# Side-chain changes in a minibinder against a DUF5615 domain-containing protein

The target was a DUF5615 domain-containing protein from a Chloroflexota bacterium.

Target sequence: MRLLLDEQQDPAIAQSLRKEGLDVIAVAERPELREISDADVLAAAIADRRAVVTEDVRDFTVLHRRFLEQGRTHYGIVFTSRTRLPRHKAGRRALLAALRSMLGTHESEDALRDQLIWLG

Starting binder sequence: MPSDEEEIFRVAVEILRIMRRLPPGSPGARRYREIAESALRALESYDPEAGARRRREYERIAAAQ

Computed backbone of the complex, before any changes:
Amino acid sequence: MRLLLDEQQDPAIAQSLRKEGLDVIAVAERPELREISDADVLAAAIADRRAVVTEDVRDFTVLHRRFLEQGRTHYGIVFTSRTRLPRHKAGRRALLAALRSMLGTHESEDALRDQLIWLG
Amino acid sequence: MPSDEEEIFRVAVEILRIMRRLPPGSPGARRYREIAESALRALESYDPEAGARRRREYERIAAAQ
């Protein structure tokens, strides 16, 4: 499984997971992906065979429904929550641990195809 | 604005609408059922009590079709 963290996620999380040999990139690490719409983020993830990790449940759920209606596919949408996984130091460690566990459980790039997953 | 729980639940309901157009037991119907199941599991992970209520509601809607 390969991940794309949306622009609101800390790129240091992607960097830490890559040091462990896990295939994770962040929108914040790619100048060409900054300030693009959620639809364009999902399109970029699909082009690179990645699941999207995001806190924006509403916008990505709407996109998911549109994809279902259109018969289009994606590699998964993974939701995180600031309520459960806050951005402070302890929340960052919890998010990193949850992503590590998910990546270890789901090794195929097709593991989360067309699914919504709530992390944490 | 609808809550995150409600938005995810609407995915499961939309899938029921799509599945009405498919032959029962077809590969497509099985795939859409798996996608609906992932949405219901996501709700149950987010809020087990609310997720259980939404699963029962989903089953009622499915049975009414």

All structures and effects on binding described here were computed, not measured.

## The two binder helices

The first step, R31T in the binder's second helix, was predicted to disfavor complex formation. Neither the starting binder nor the variant could be placed reliably on the target, so no contact explained the difference.

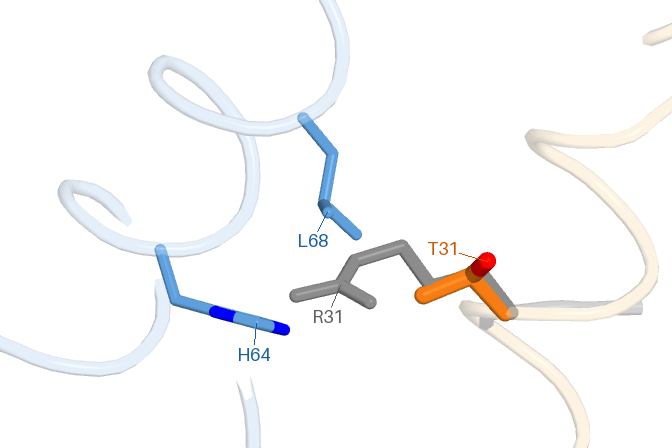
R31T near target H64 and L68, with the old binder laid onto the new pose, the old side chain gray, the new one orange and target residues blue. Dashes in these pictures mark polar contacts in a single prediction; some don't hold up in repeat predictions, and the text doesn't count them.

Our calculations indicated that I15L, in the first helix, disfavored complex formation. Leucine changed the branching without changing the size, but the binding mode was again too uncertain to interpret. The starting design remained the parent sequence.

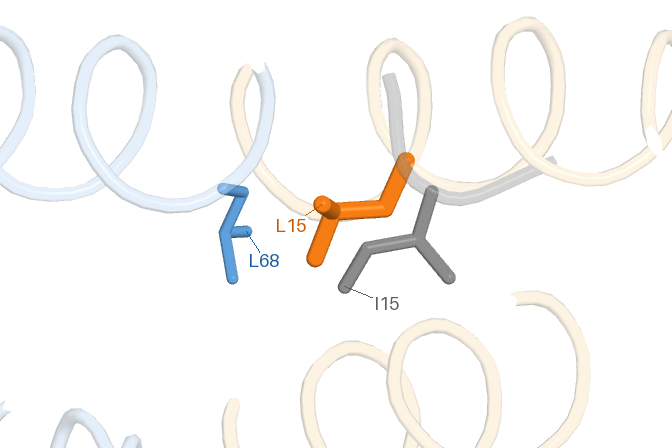
I15L beside target L68.

In the Y46L variant, mutated at the end of the second helix, the binder's predicted hold was stronger. The model now settled into a defined complex, with L46 against target W118. A smaller aliphatic side chain may have fitted that indole better than tyrosine did. Y46L was carried forward.

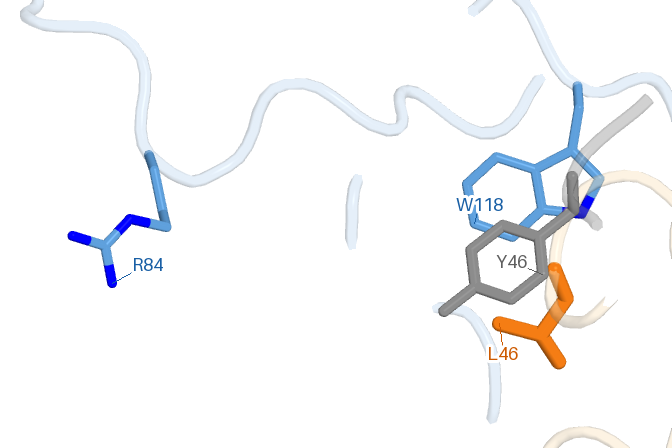
Y46L with target R84 and W118.

## Charges around target R65

R10Q, in the first helix, likely disfavored complex formation in the model. Binder R10 had sat close to the positive charge of target R65, and glutamine kept a contact there without the repulsion. However, binder E7 lost its packing against target V62, which may have offset any electrostatic relief.

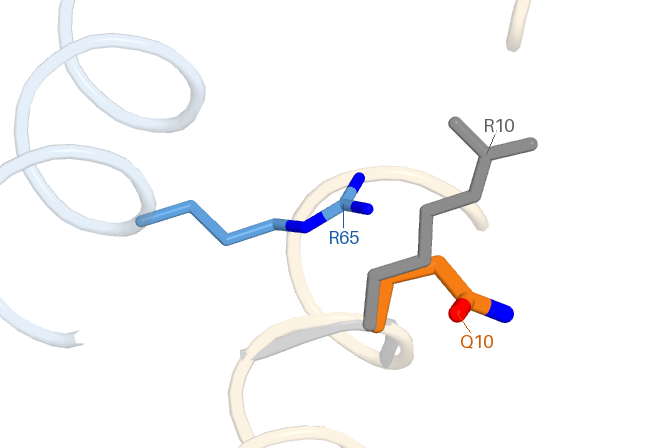
R10Q beside target R65.

The calculations indicated that E7L, one turn earlier, disfavored association. The glutamate had rested against target T61 and V62 and formed a salt bridge with target R65, whereas the variant had no dependable placement. Leucine could not pair with the arginine, a plausible cause of the loss.

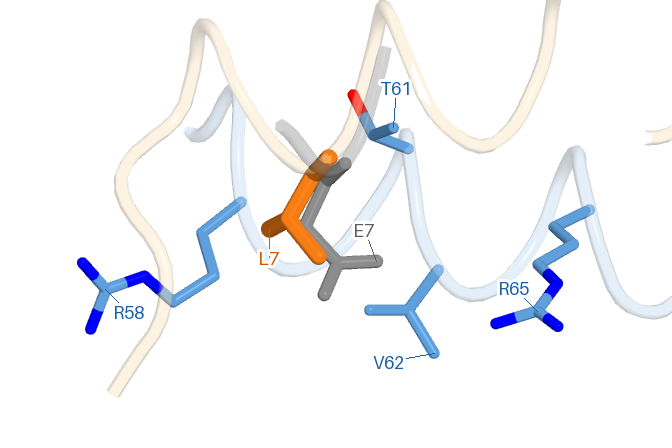
E7L among target R58, T61, V62 and R65.

## The surface between target L68 and D114

With I35H, midway along the second helix, the predicted hold was far weaker. Isoleucine had lain against target D114, and with histidine the complex became poorly defined. Despite the nearby carboxylate, the site seemed to prefer an aliphatic group to a polar ring.

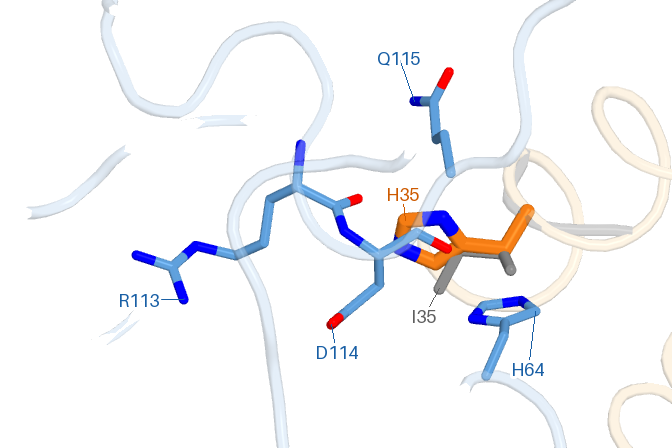
I35H laid onto the earlier design's pose, with target H64, R113, D114 and Q115.

I35V was also expected to disfavor complex formation. Valine contacted target L68 instead of D114, and the interface shifted. Binder I8 moved from target T61 to W118, while binder Y32 and L46 gained hydrogen bonds to target L68 and R84, respectively. Binder P2 lost its backbone hydrogen bond to target R58, and binder E7 left target V62. Isoleucine's extra carbon may have helped to seat the helices.

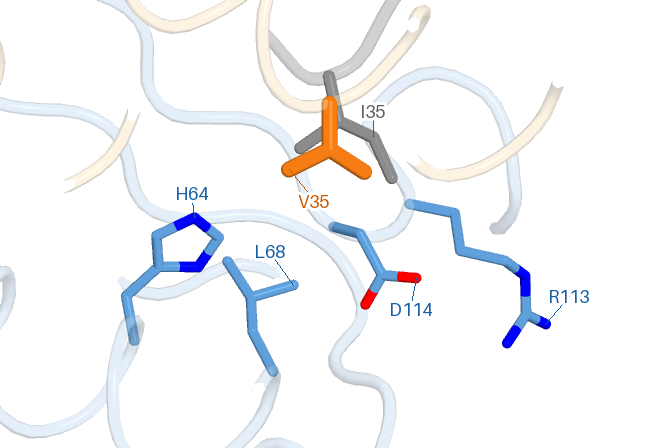
I35V with target H64, L68, R113 and D114.

## The first helix along the target helix

Our calculations indicated that I18H strongly disfavored complex formation. Binder I18 had packed against target L68, and the variant could not be positioned with confidence. Histidine was probably too polar, or too different in shape, to maintain that hydrophobic pairing.

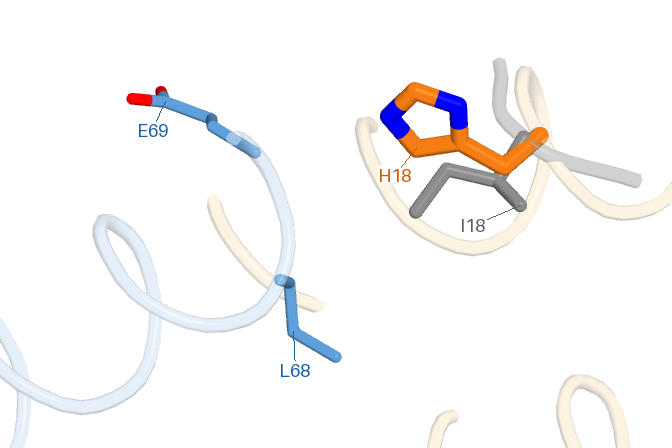
I18H laid onto the earlier design's pose, with target L68 and E69.

In the R17V variant, the modelled hold was far weaker. Binder R17 had made no persistent target contact, yet the variant lost its defined binding mode, so the contacts offered no explanation. Valine's low helix propensity was one possibility.

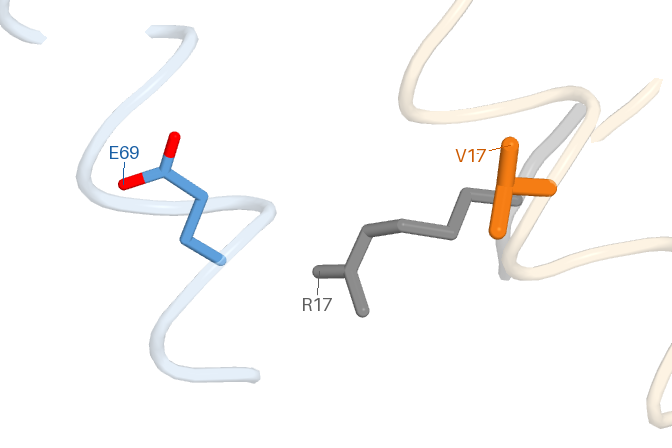
R17V laid onto the earlier design's pose, with target E69.

V11E was predicted to disfavor complex formation. Valine had nestled against target H64 and R65, and glutamate left the binder's position uncertain. The cost of partly burying a carboxylate presumably exceeded any attraction to the arginine.

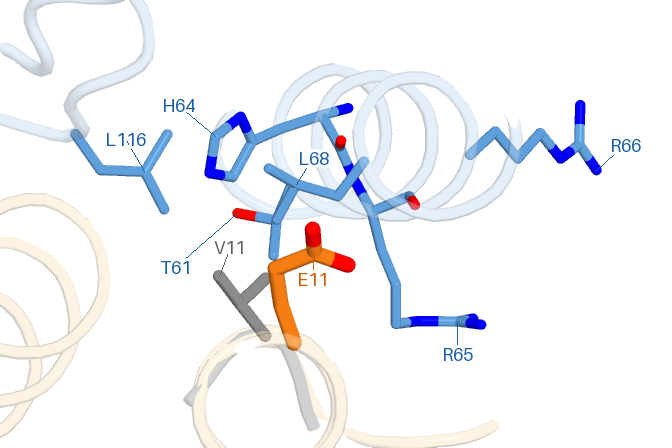
V11E laid onto the earlier design's pose, with target T61, H64, R65, R66, L68 and L116.

At the next step, the calculations indicated that I15A favored complex formation. Isoleucine had packed against target L68, which alanine only grazed. Binder Y32 now lay against that leucine and hydrogen-bonded to its backbone. Binder R31 also moved clear of the like-charged target R113, although binder E7 lost contact with target V62. A small residue may have let the second helix settle closer, room that leucine would not have offered. I15A joined Y46L in the parent sequence.

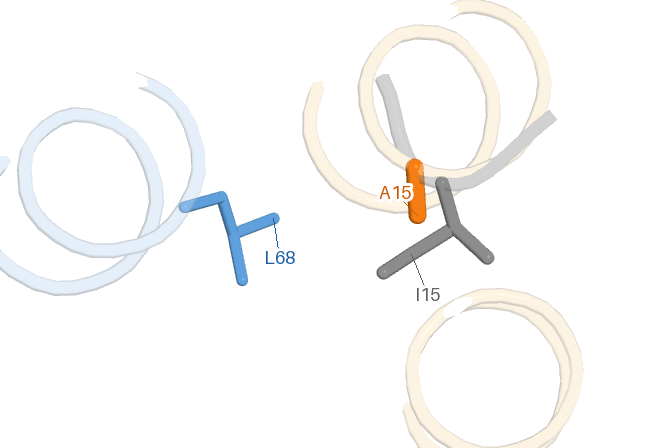
I15A beside target L68.

## The second helix, from target W118 to the R72 loop

In the L46M variant, the binder's predicted hold was far stronger. Methionine kept the contact with target W118, while binder I8 gained packing against target V57 and L116. The flexible, unbranched side chain may have adapted to the indole in a way that seated the first helix better. M46 was carried forward.

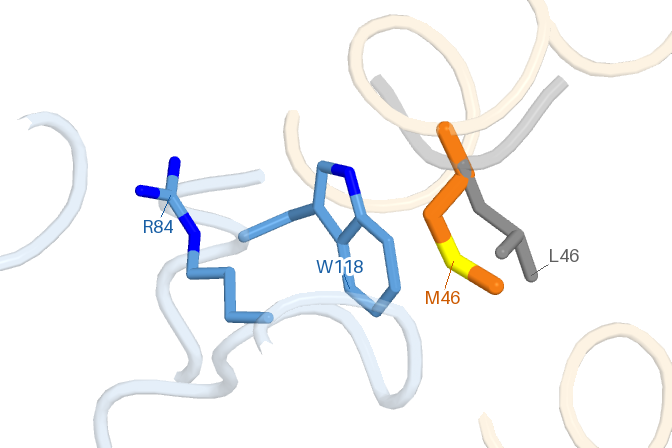
L46M with target R84 and W118.

R31S was expected to disfavor complex formation strongly. Arginine had hydrogen-bonded to the backbone of target R72 and formed a salt bridge with target D114, whereas serine made no lasting contact. Both reach and charge probably mattered, consistent with the earlier result for threonine.

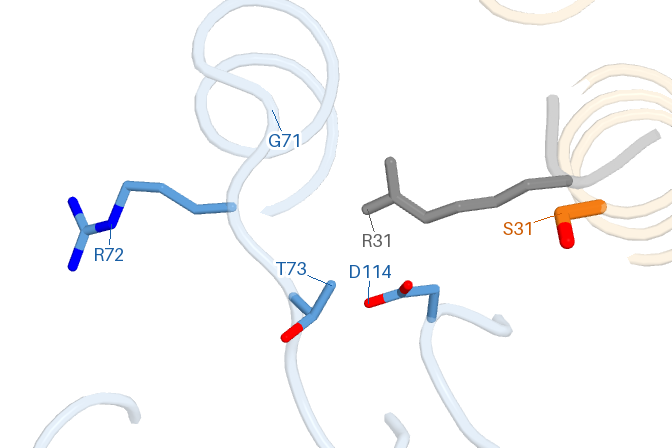
R31S with target G71, R72, T73 and D114.

Our calculations indicated that M46W greatly disfavored association. Tryptophan still touched target W118 and added both packing and a backbone hydrogen bond with target R84, but binder I8 came away from target L116. As with tyrosine, a rigid aromatic ring here may have hindered the fit elsewhere.

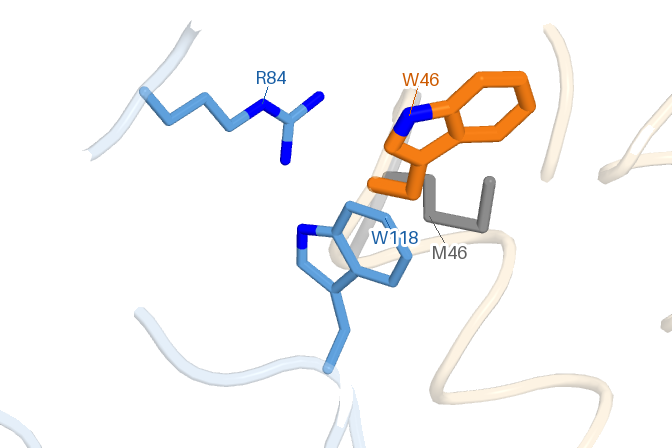
M46W with target R84 and W118.

## Packing around target L68

With Y32V, in the second helix, the computed hold was stronger. Valine gave up tyrosine's packing against target L68 and the hydrogen bond to its backbone, and scarcely reached that residue. In exchange, binder I8 gained contact with target T61, and binder E14 with target L68. Removing the ring may have allowed the first helix to fit more closely. Y32V entered the parent sequence.

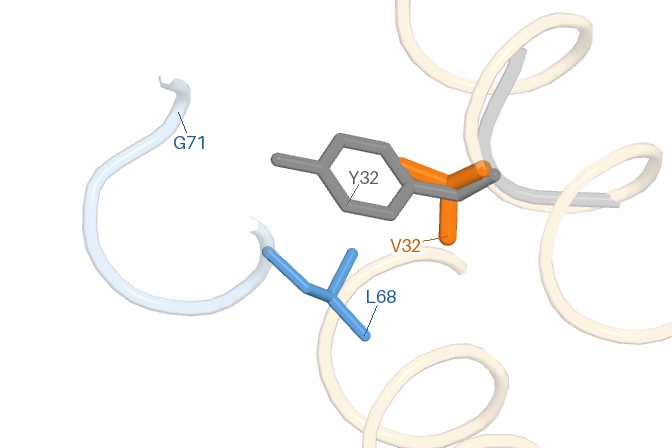
Y32V with target L68 and G71.

I18Y, in the first helix, was predicted to disfavor complex formation strongly. Although larger, tyrosine only brushed target L68, where isoleucine had packed. Binder E14 traded packing against target R65 for a salt bridge with it, and binder I8 lost both target T61 and L116. Together with I18H, this suggested that rings fitted poorly here.

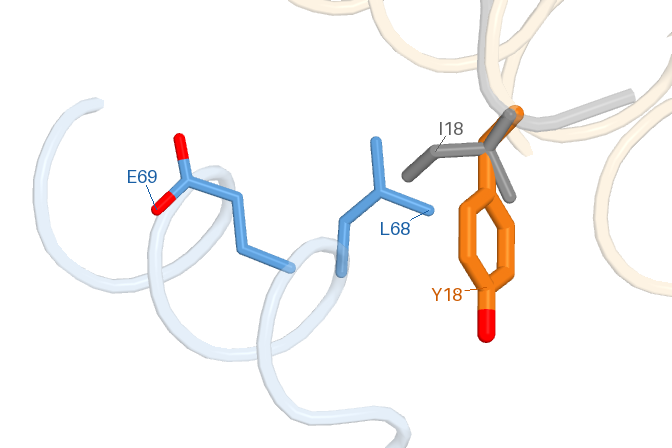
I18Y with target L68 and E69.

## The whole interface

The best design carried I15A, Y32V and Y46M, and its predicted binding ranked far above that of the start.

Final binder sequence: MPSDEEEIFRVAVEALRIMRRLPPGSPGARRVREIAESALRALESMDPEAGARRRREYERIAAAQ

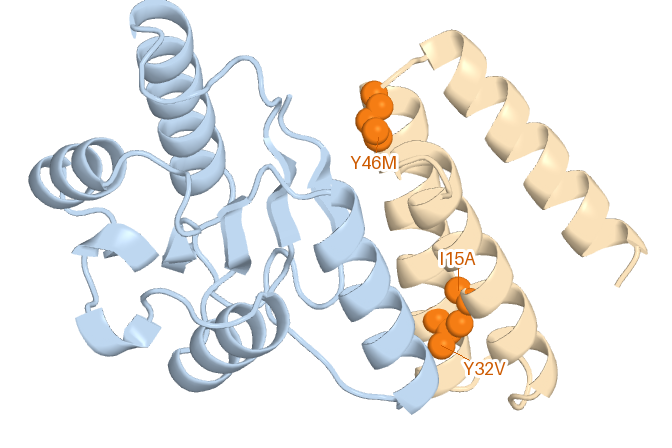
The final complex, with the target pale blue, the binder pale orange and side chains that differ from the start as orange spheres.

The predictions favored an aliphatic stripe along the binder's first helix: I8 against target V57, T61 and L116, V11 against target H64 and R65, and I18 against target L68. On the second helix, they preferred isoleucine at 35, against target L68 and D114, and flexible methionine at 46, against target W118. Two charged binder residues flanked this packing, E7 pairing with target R65, and R31 reaching target D114 and the backbone of target R72.

At binder positions 15 and 32, the models favored smaller side chains, apparently because these let other residues pack. They argued against rings at 18, 35 and 46, shortening 35, a carboxylate at 11, and the uncharged replacements tried at 7 and 31. They also favored keeping binder R10 and R17, although neither showed an obviously helpful contact with the target.